This site asks a binder to cover greasy side chains while satisfying the charges among them. The target is a Cyclic-phosphate processing Receiver domain-containing protein from Campylobacterales, and its largely helical face mixes methionine and aromatic rings with acids and lysines.

Target sequence: MRCMEWKLYLDDIRTPKDPTFVISRTVKDAQNLILTCGVPMFISFDHDLGMDNTLKVHPSGYDFAKWLVEMDMDGIISIPKNFTFIVHSANPVGAENIRIYLHTYMEFKYNEVKAQ

The binder is an antibody Fv with a heavy chain (HC) and a light chain (LC), each numbered sequentially. Residues without a chain label belong to the target.

Starting design: VH: DVQLQESGPSLVKPSQTLSLTCSVTGDSFRRINLSWIRKFPGNRLEYMGYVFLNGKTYYNPSLKSRISITRDTSKNQYYLDLNSVTTEDTATYYCANLTLGYWGQGTLVTVSA VL: DIVLTQSPATLSVTPGNSVSLSCRASQSVLDLLHWYQQKSHESPRLLIKYASTLESGIPSRFSGSGSGTDFTLSINSVETEDFGMYFCQQRAQGRSTFGGGTKLEIK

The two are predicted to dock like this:
């Protein structure tokens, strides 16, 4: 069953002011939603998503970005051309990794990749 | 379980077109996107190209004028065409899903007069 | 394109000893660097994904480290079954390139 167009807010604690966001508290929850409903048109990423009850660090927003690209390359999901995102994390390294990887991939998929 | 199988001729004459097929089995409810990779006699690997579900292609710039990668989603098959081959195109050709680590067994194609 | 330079080109080792193989990228690939093994007459086999994550079924004597431009594959106590070619692969640009390979051979 396919869902309508939707927006995802990935954060282990915070809640966005915009009530139209679907909120996921873990990468696993976000993955399940995407496998059920398709890729959202917009994602707001946090990077640090806390720890489980054994004090193991949960998968990060960067881990989720990697999963998105892998699943898209495998044809299991399809990231739409009009997909956009922001990173609302205070973690500067994690935020930059998410931005670099997703922007580079979307340019590769939908635009000409510039020579290096 | 996904299985990949390359098929096509083992011998091609110079200036002809090398045409290969990759058949995907064991995933009847999903289409798996594939890359083509070749291994030269000196054991060097070359990434040849990829086709996205939306029809966009990426081709290695060294092959761009000669390569075409297409798919038939109804048959779950992927096709490689390499035009105007020379003896330097002699290699073992693989189709692969690089994310999941699935590789075909490879097919040796020799380009010889 | 991102160039991956593997060194050494050939590494001779006596079984039981440990070795390290190097892969250097011409620009940062983050942690989007993978390691493959290819033995004679076989398809490449994924060993390590994302620089350091051991693939299921791969012996724990294999490990990977690094990020950015400098990456290392380590084999602790090399076994006779480990001889063959080793390749690094990057996917940071949504496409792939391979390194030139390191041949691991018996001393």

All structures and changes in binding here are predicted, and none is measured. Each step mutates the working design, the best so far, and is compared with it.

## Step 1: HC 97

Q: HC N97 in CDR-H3 grazes D74. What does HC N97E do?

A: The modelled interface deteriorates sharply. The glutamate puts a negative charge close to D74, and LC R91 loses contact with M73. Repulsion between the acids is the likely cause.

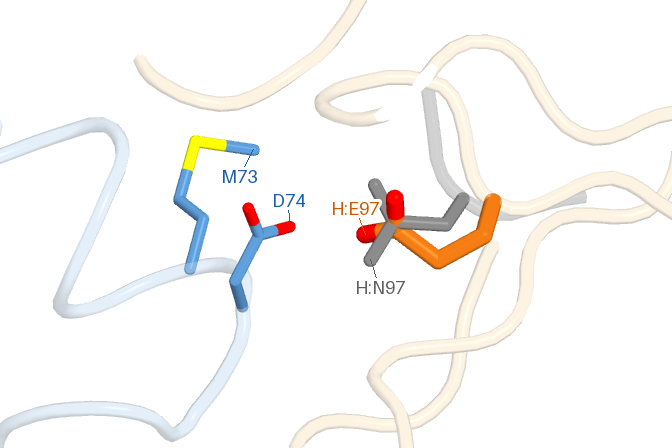
HC N97E near M73 and D74, with the old side chain gray, the new one orange and target residues blue. These views use one predicted model apiece and draw its polar contacts as dashes; the discussion ignores those that don't recur across predictions.

## Step 2: LC 94

Q: LC G94 in CDR-L3 lightly brushes M73, Y105 and F108. How does LC G94A fare?

A: It is a large predicted loss, with no reliable placement of the antibody. In this design the loop may need glycine's small size or flexibility, though the contacts cannot show which.

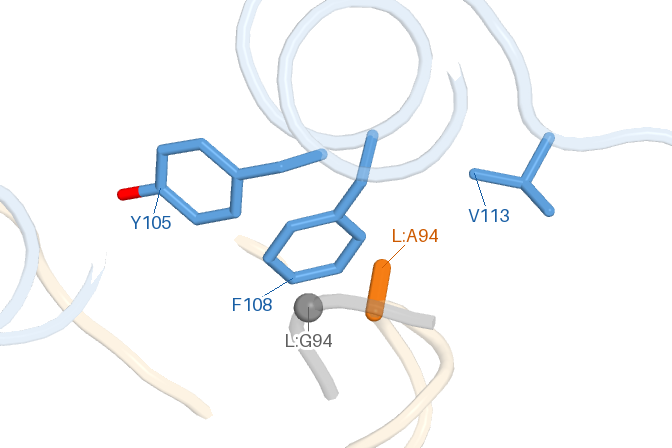
LC G94A overlaid on the earlier design's pose, with Y105, F108 and V113.

## Step 3: LC 50

Q: LC Y50 in CDR-L2 rests against K66 and E70 and hydrogen-bonds to E70. What follows from LC Y50R?

A: Computed binding goes down steeply, and the pose becomes uncertain. Arginine could pair with E70, but it probably brings positive charge too near K66 and lacks the ring that covers both residues.

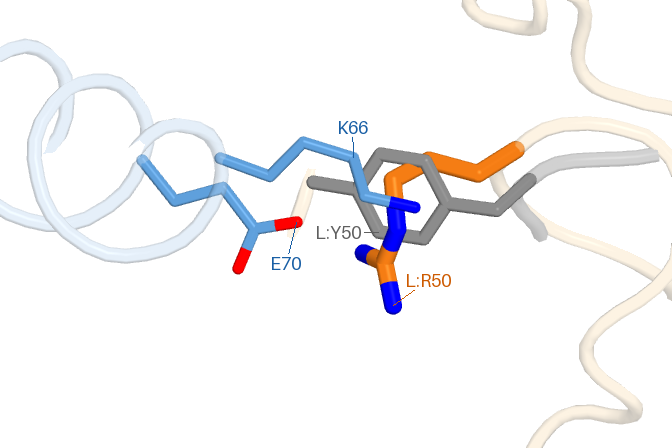
LC Y50R overlaid on the earlier design's pose, with K66 and E70.

## Step 4: HC 33

Q: HC N33 in CDR-H1 hydrogen-bonds to the M73 backbone and lies against D74, with which it shares a backbone bond. What about HC N33T?

A: The prediction is about level, so asparagine stays. Threonine only skims M73 and D74, and the contacts do not explain why losing the bonds costs so little.

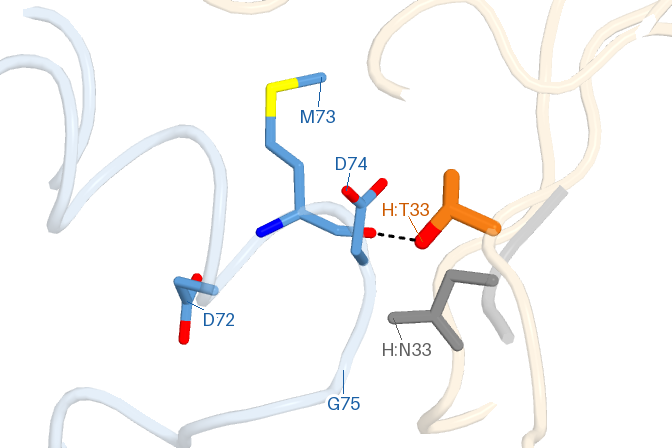
HC N33T beside D72, M73, D74 and G75.

## Step 5: HC 100 and LC 32

Q: HC L100 in CDR-H3 contacts D74, and LC L32 in CDR-L1 sits against K66 and Y101. How does HC L100I + LC L32M compare?

A: The pair is inferior by the score. Isoleucine keeps just a faint touch on D74, while methionine retains K66 and Y101 and adds Y62. The looser fit at D74 may matter, but neither mutation is tested alone.

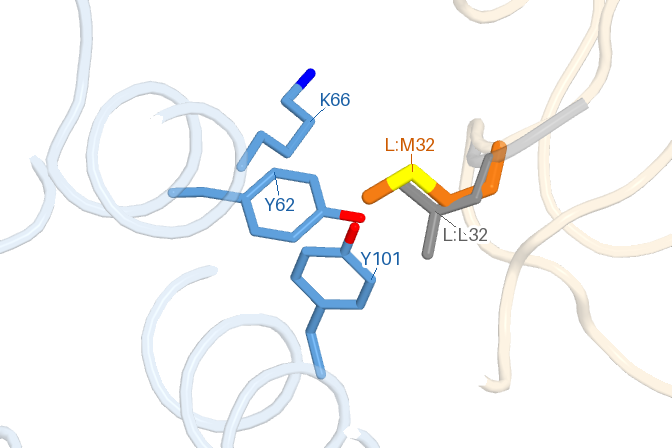
LC L32M with Y62, K66 and Y101.

## Step 6: LC 32

Q: With LC L32 still against K66 and Y101, what does LC L32S do?

A: It comes out far behind in the prediction, and no dependable pose emerges. Serine is probably too short and polar to cover the tyrosine ring and the hydrocarbon stem of the lysine.

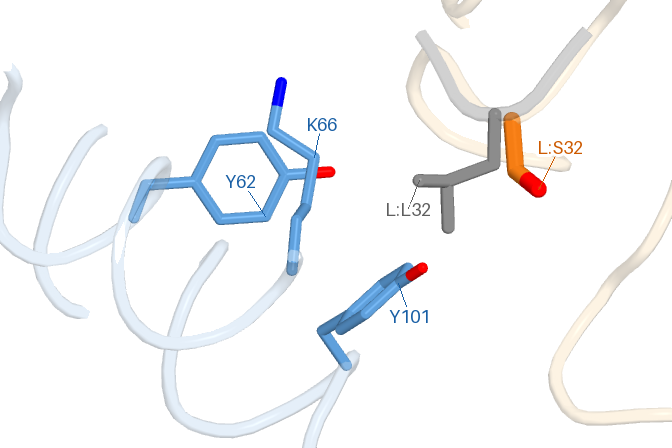
LC L32S with Y62, K66 and Y101.

## Step 7: HC 101

Q: HC G101 in CDR-H3 has no lasting contact with the target. What happens with HC G101S?

A: The modelled interface improves, and this becomes the working design. Serine itself only grazes D74, but HC L98 and HC T99 now meet M73, and LC K49 forms a salt bridge with E70, while LC Q93 leaves T104. The effect seems indirect, perhaps through a steadier loop.

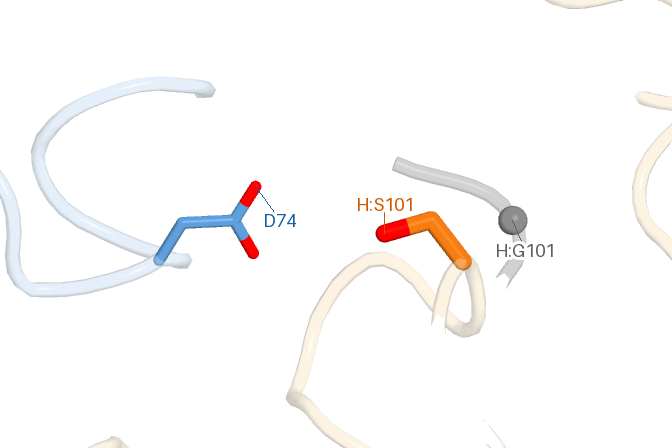
HC G101S near D74.

## Step 8: HC 98 and LC 31

Q: HC L98 in CDR-H3 leans on M73. LC D31 in CDR-L1 hydrogen-bonds to Y62 and forms a salt bridge with K66. What comes of HC L98Q + LC D31E?

A: Computed binding goes down. Glutamine still meets M73, glutamate keeps both polar bonds, and HC N97 and HC T99 even gain contacts around D74 and E70, so the contacts leave the loss unexplained. A polar amide may suit M73 poorly, or the longer acid may be harder to order.

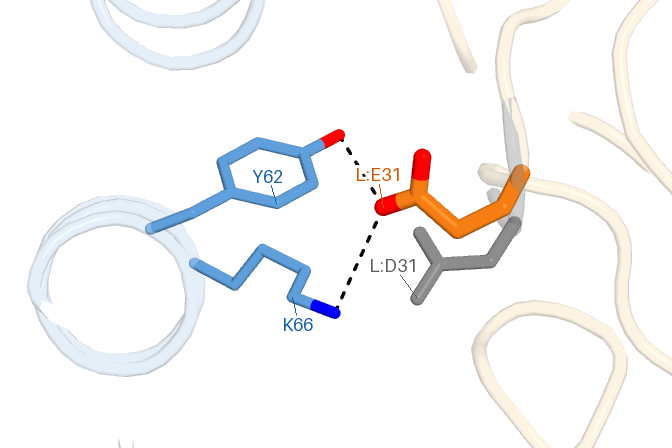
LC D31E with Y62 and K66.

## Step 9: HC 33

Q: HC N33 now hydrogen-bonds to the backbone of D72 and M73. How does HC N33M fare?

A: The predicted loss is large, and the model cannot settle on a pose. Methionine's longer, nonpolar side chain probably crowds a spot that earlier accepted the compact, polar threonine.

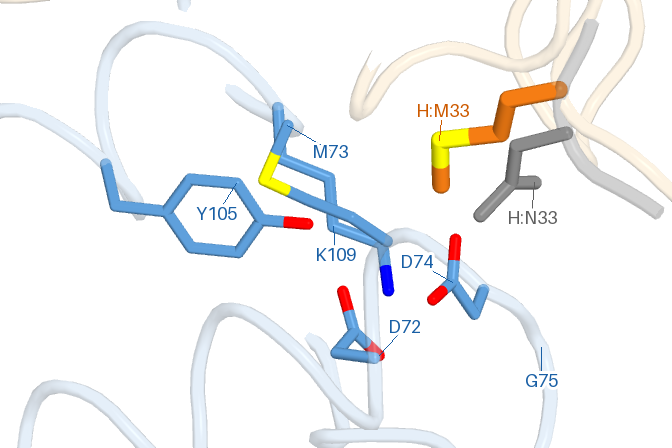
HC N33M amid D72, M73, D74, G75, Y105 and K109.

## Step 10: LC 94

Q: LC G94 now lies at the fringe of T104 and F108. What does LC G94V do?

A: The design is about even by the score, and glycine stays. Valine settles against F108, but this nonpolar contact brings no net predicted benefit.

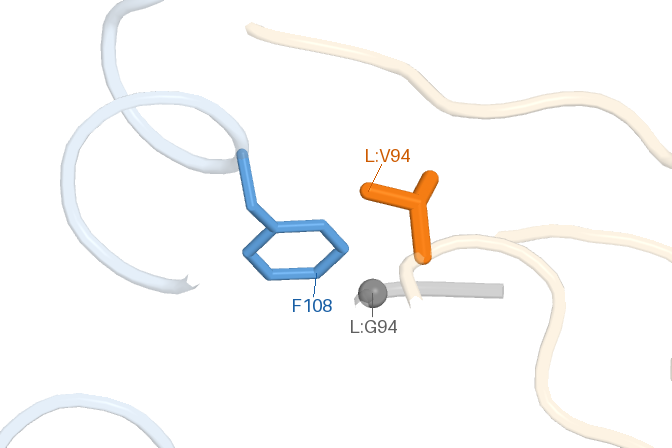
LC G94V beside F108.

## Step 11: LC 94

Q: From the same glycine, grazing T104 and F108, how does LC G94A fare in the present working design?

A: Computed binding is essentially unchanged, and the mutation is not kept. Alanine meets F108 and LC K49 rests against E70, while LC L32 loses K66. Only HC G101S separates this trial from step 2, so that serine appears to make the interface more tolerant here.

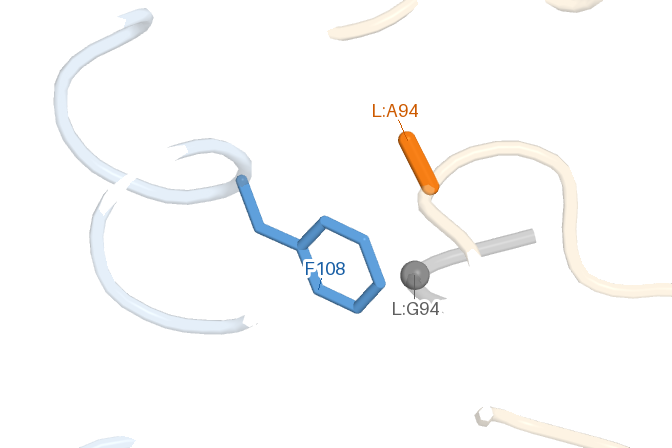
LC G94A beside F108.

## Step 12: HC 32

Q: HC I32 in CDR-H1 makes no consistent target contact. What follows from HC I32R?

A: It comes out ahead in the prediction and is carried forward. Arginine touches D74 only lightly, but HC N97 closes on D74, and HC T99 gains contact with E70 and a backbone hydrogen bond to D74. Positive charge near this acidic patch plausibly helps. Those neighboring contacts also appear in step 8, so they cannot be the whole explanation.

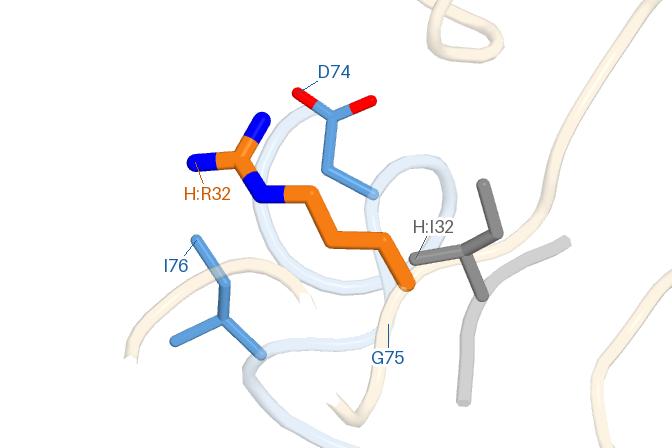
HC I32R near D74, G75 and I76.

## Step 13: HC 32

Q: HC R32 sits at the edge of D74. What changes with HC R32K?

A: There is no clear predicted gain or loss, and arginine remains. Lysine makes the same faint contact, which suggests that the shared charge matters more than the shape of the tip.

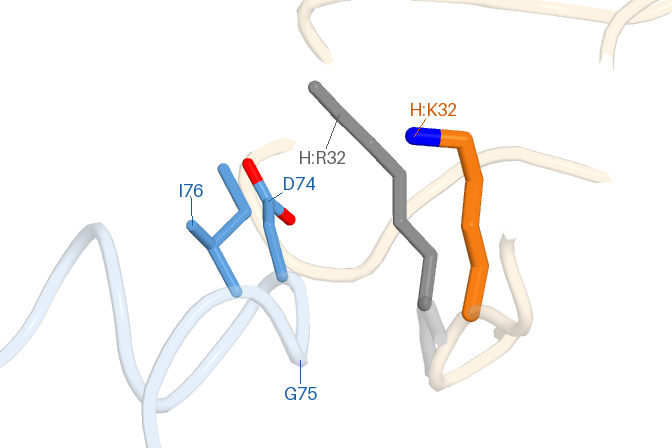
HC R32K near D74, G75 and I76.

## Step 14: HC 55 and 56

Q: In CDR-H2, HC G55 has no stable target contact, and HC K56 hydrogen-bonds to the F108 backbone. How does HC G55R + HC K56R compare?

A: The pair is superior by the score, and both enter the working design. HC R55 just reaches Q116, while HC R56 bonds to the V113 backbone and lies along V113 and K114. HC T57 gains a backbone-to-backbone bond with K114, and HC Y58 meets F108 and E112. Engaging the target's C-terminal tail probably explains the gain, though the credit cannot be divided between the mutations.

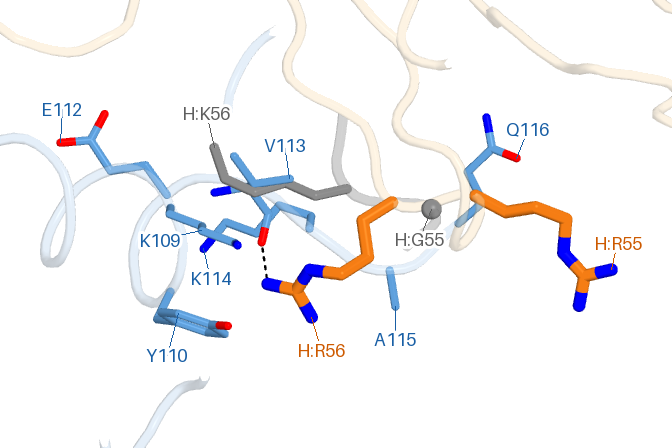
HC G55R + HC K56R with K109, Y110, E112, V113, K114, A115 and Q116.

## Step 15: HC 98 and LC 31

Q: HC L98 contacts M73 and bonds through its backbone to D74. LC D31 hydrogen-bonds to Y62, rests against it and pairs with K66. What does HC L98M + LC D31S do?

A: The modelled interface deteriorates. Methionine preserves leucine's contacts, but serine keeps only the bond to Y62. HC N33 gains a backbone bond with D74, and HC Y58 loses E112. The missing salt bridge is a suspect, yet step 8 keeps it and also falls behind, so replacing leucine could matter in both.

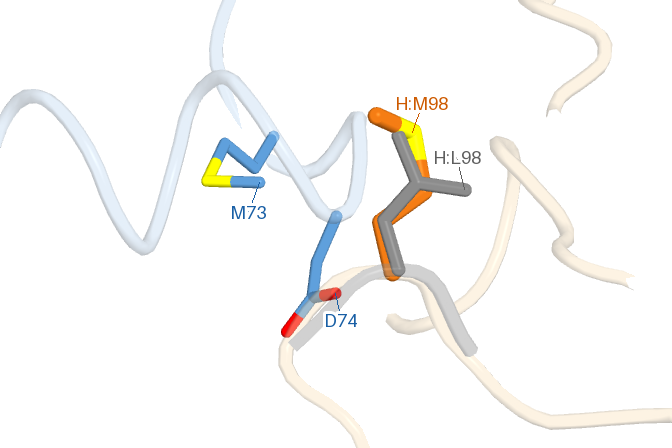
HC L98M with M73 and D74.

## Step 16: HC 33 and LC 93

Q: HC N33 bonds to the backbone of D72 and M73 and lies against D74, while LC Q93 in CDR-L3 contacts T104. What comes of HC N33S + LC Q93S?

A: The result is a predicted loss. HC S33 bonds to the backbone of M73 and D74 instead, and LC S93 hardly reaches T104. HC Y58 also loses E112, and LC R91 loses M73. The shorter side chains may loosen the fit, but either could be responsible.

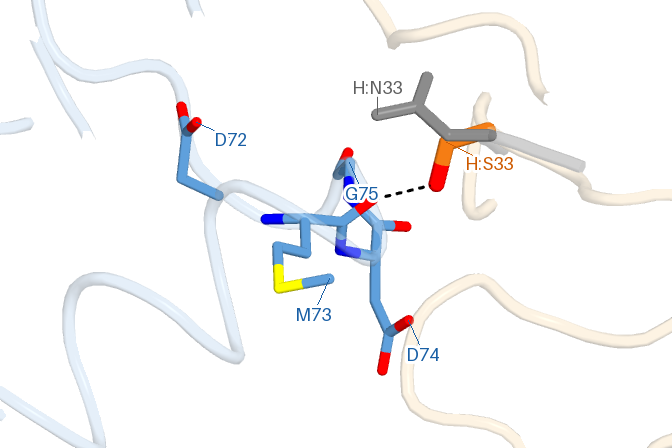
HC N33S beside D72, M73, D74 and G75.

## What the target asks of a binder

The best design comes from step 14. It carries HC I32R + G55R + K56R + G101S with an unchanged LC, has a confidently modelled interface, and is far ahead of the start in the prediction.

Final design: VH: DVQLQESGPSLVKPSQTLSLTCSVTGDSFRRRNLSWIRKFPGNRLEYMGYVFLNRRTYYNPSLKSRISITRDTSKNQYYLDLNSVTTEDTATYYCANLTLSYWGQGTLVTVSA VL: DIVLTQSPATLSVTPGNSVSLSCRASQSVLDLLHWYQQKSHESPRLLIKYASTLESGIPSRFSGSGSGTDFTLSINSVETEDFGMYFCQQRAQGRSTFGGGTKLEIK

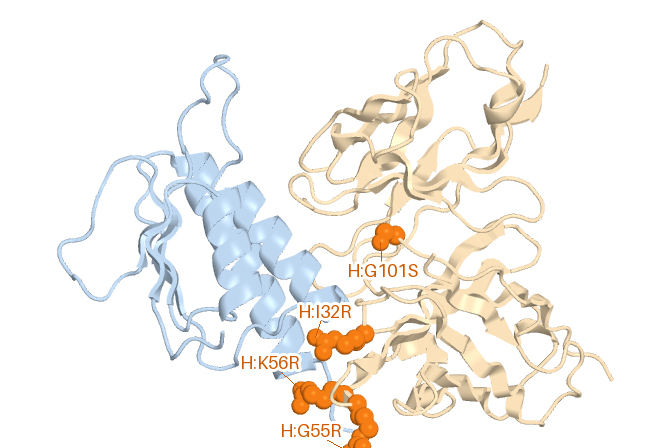
The final complex, with the target pale blue, the binder pale orange and side chains that differ from the start as orange spheres.

The predictions favor an interface centered on M73 and D74. HC L98, HC T99 and LC R91 cover the methionine, while HC N97 and HC T99 hydrogen-bond to the aspartate and HC R31 forms a salt bridge with it. This region prefers arginine or lysine at HC 32, a compact polar residue at HC 33, and serine over glycine at HC 101.

Around K66, the favored set is LC D31 for the charge, LC L32 for nonpolar cover extending to Y101, and LC Y50 for a ring that also bonds to E70. At the C-terminal end, the predictions favor the arginine pair at HC 55 and 56, backbone bonding from HC T57, and the rings of HC Y50, F52 and Y58 against F108 and V113.

They argue against an acid at HC 97, a long nonpolar side chain at HC 33, arginine at LC 50 and a small polar residue at LC 32. Extra bulk at LC 94 is at best neutral, and its predicted cost depends on the rest of the design.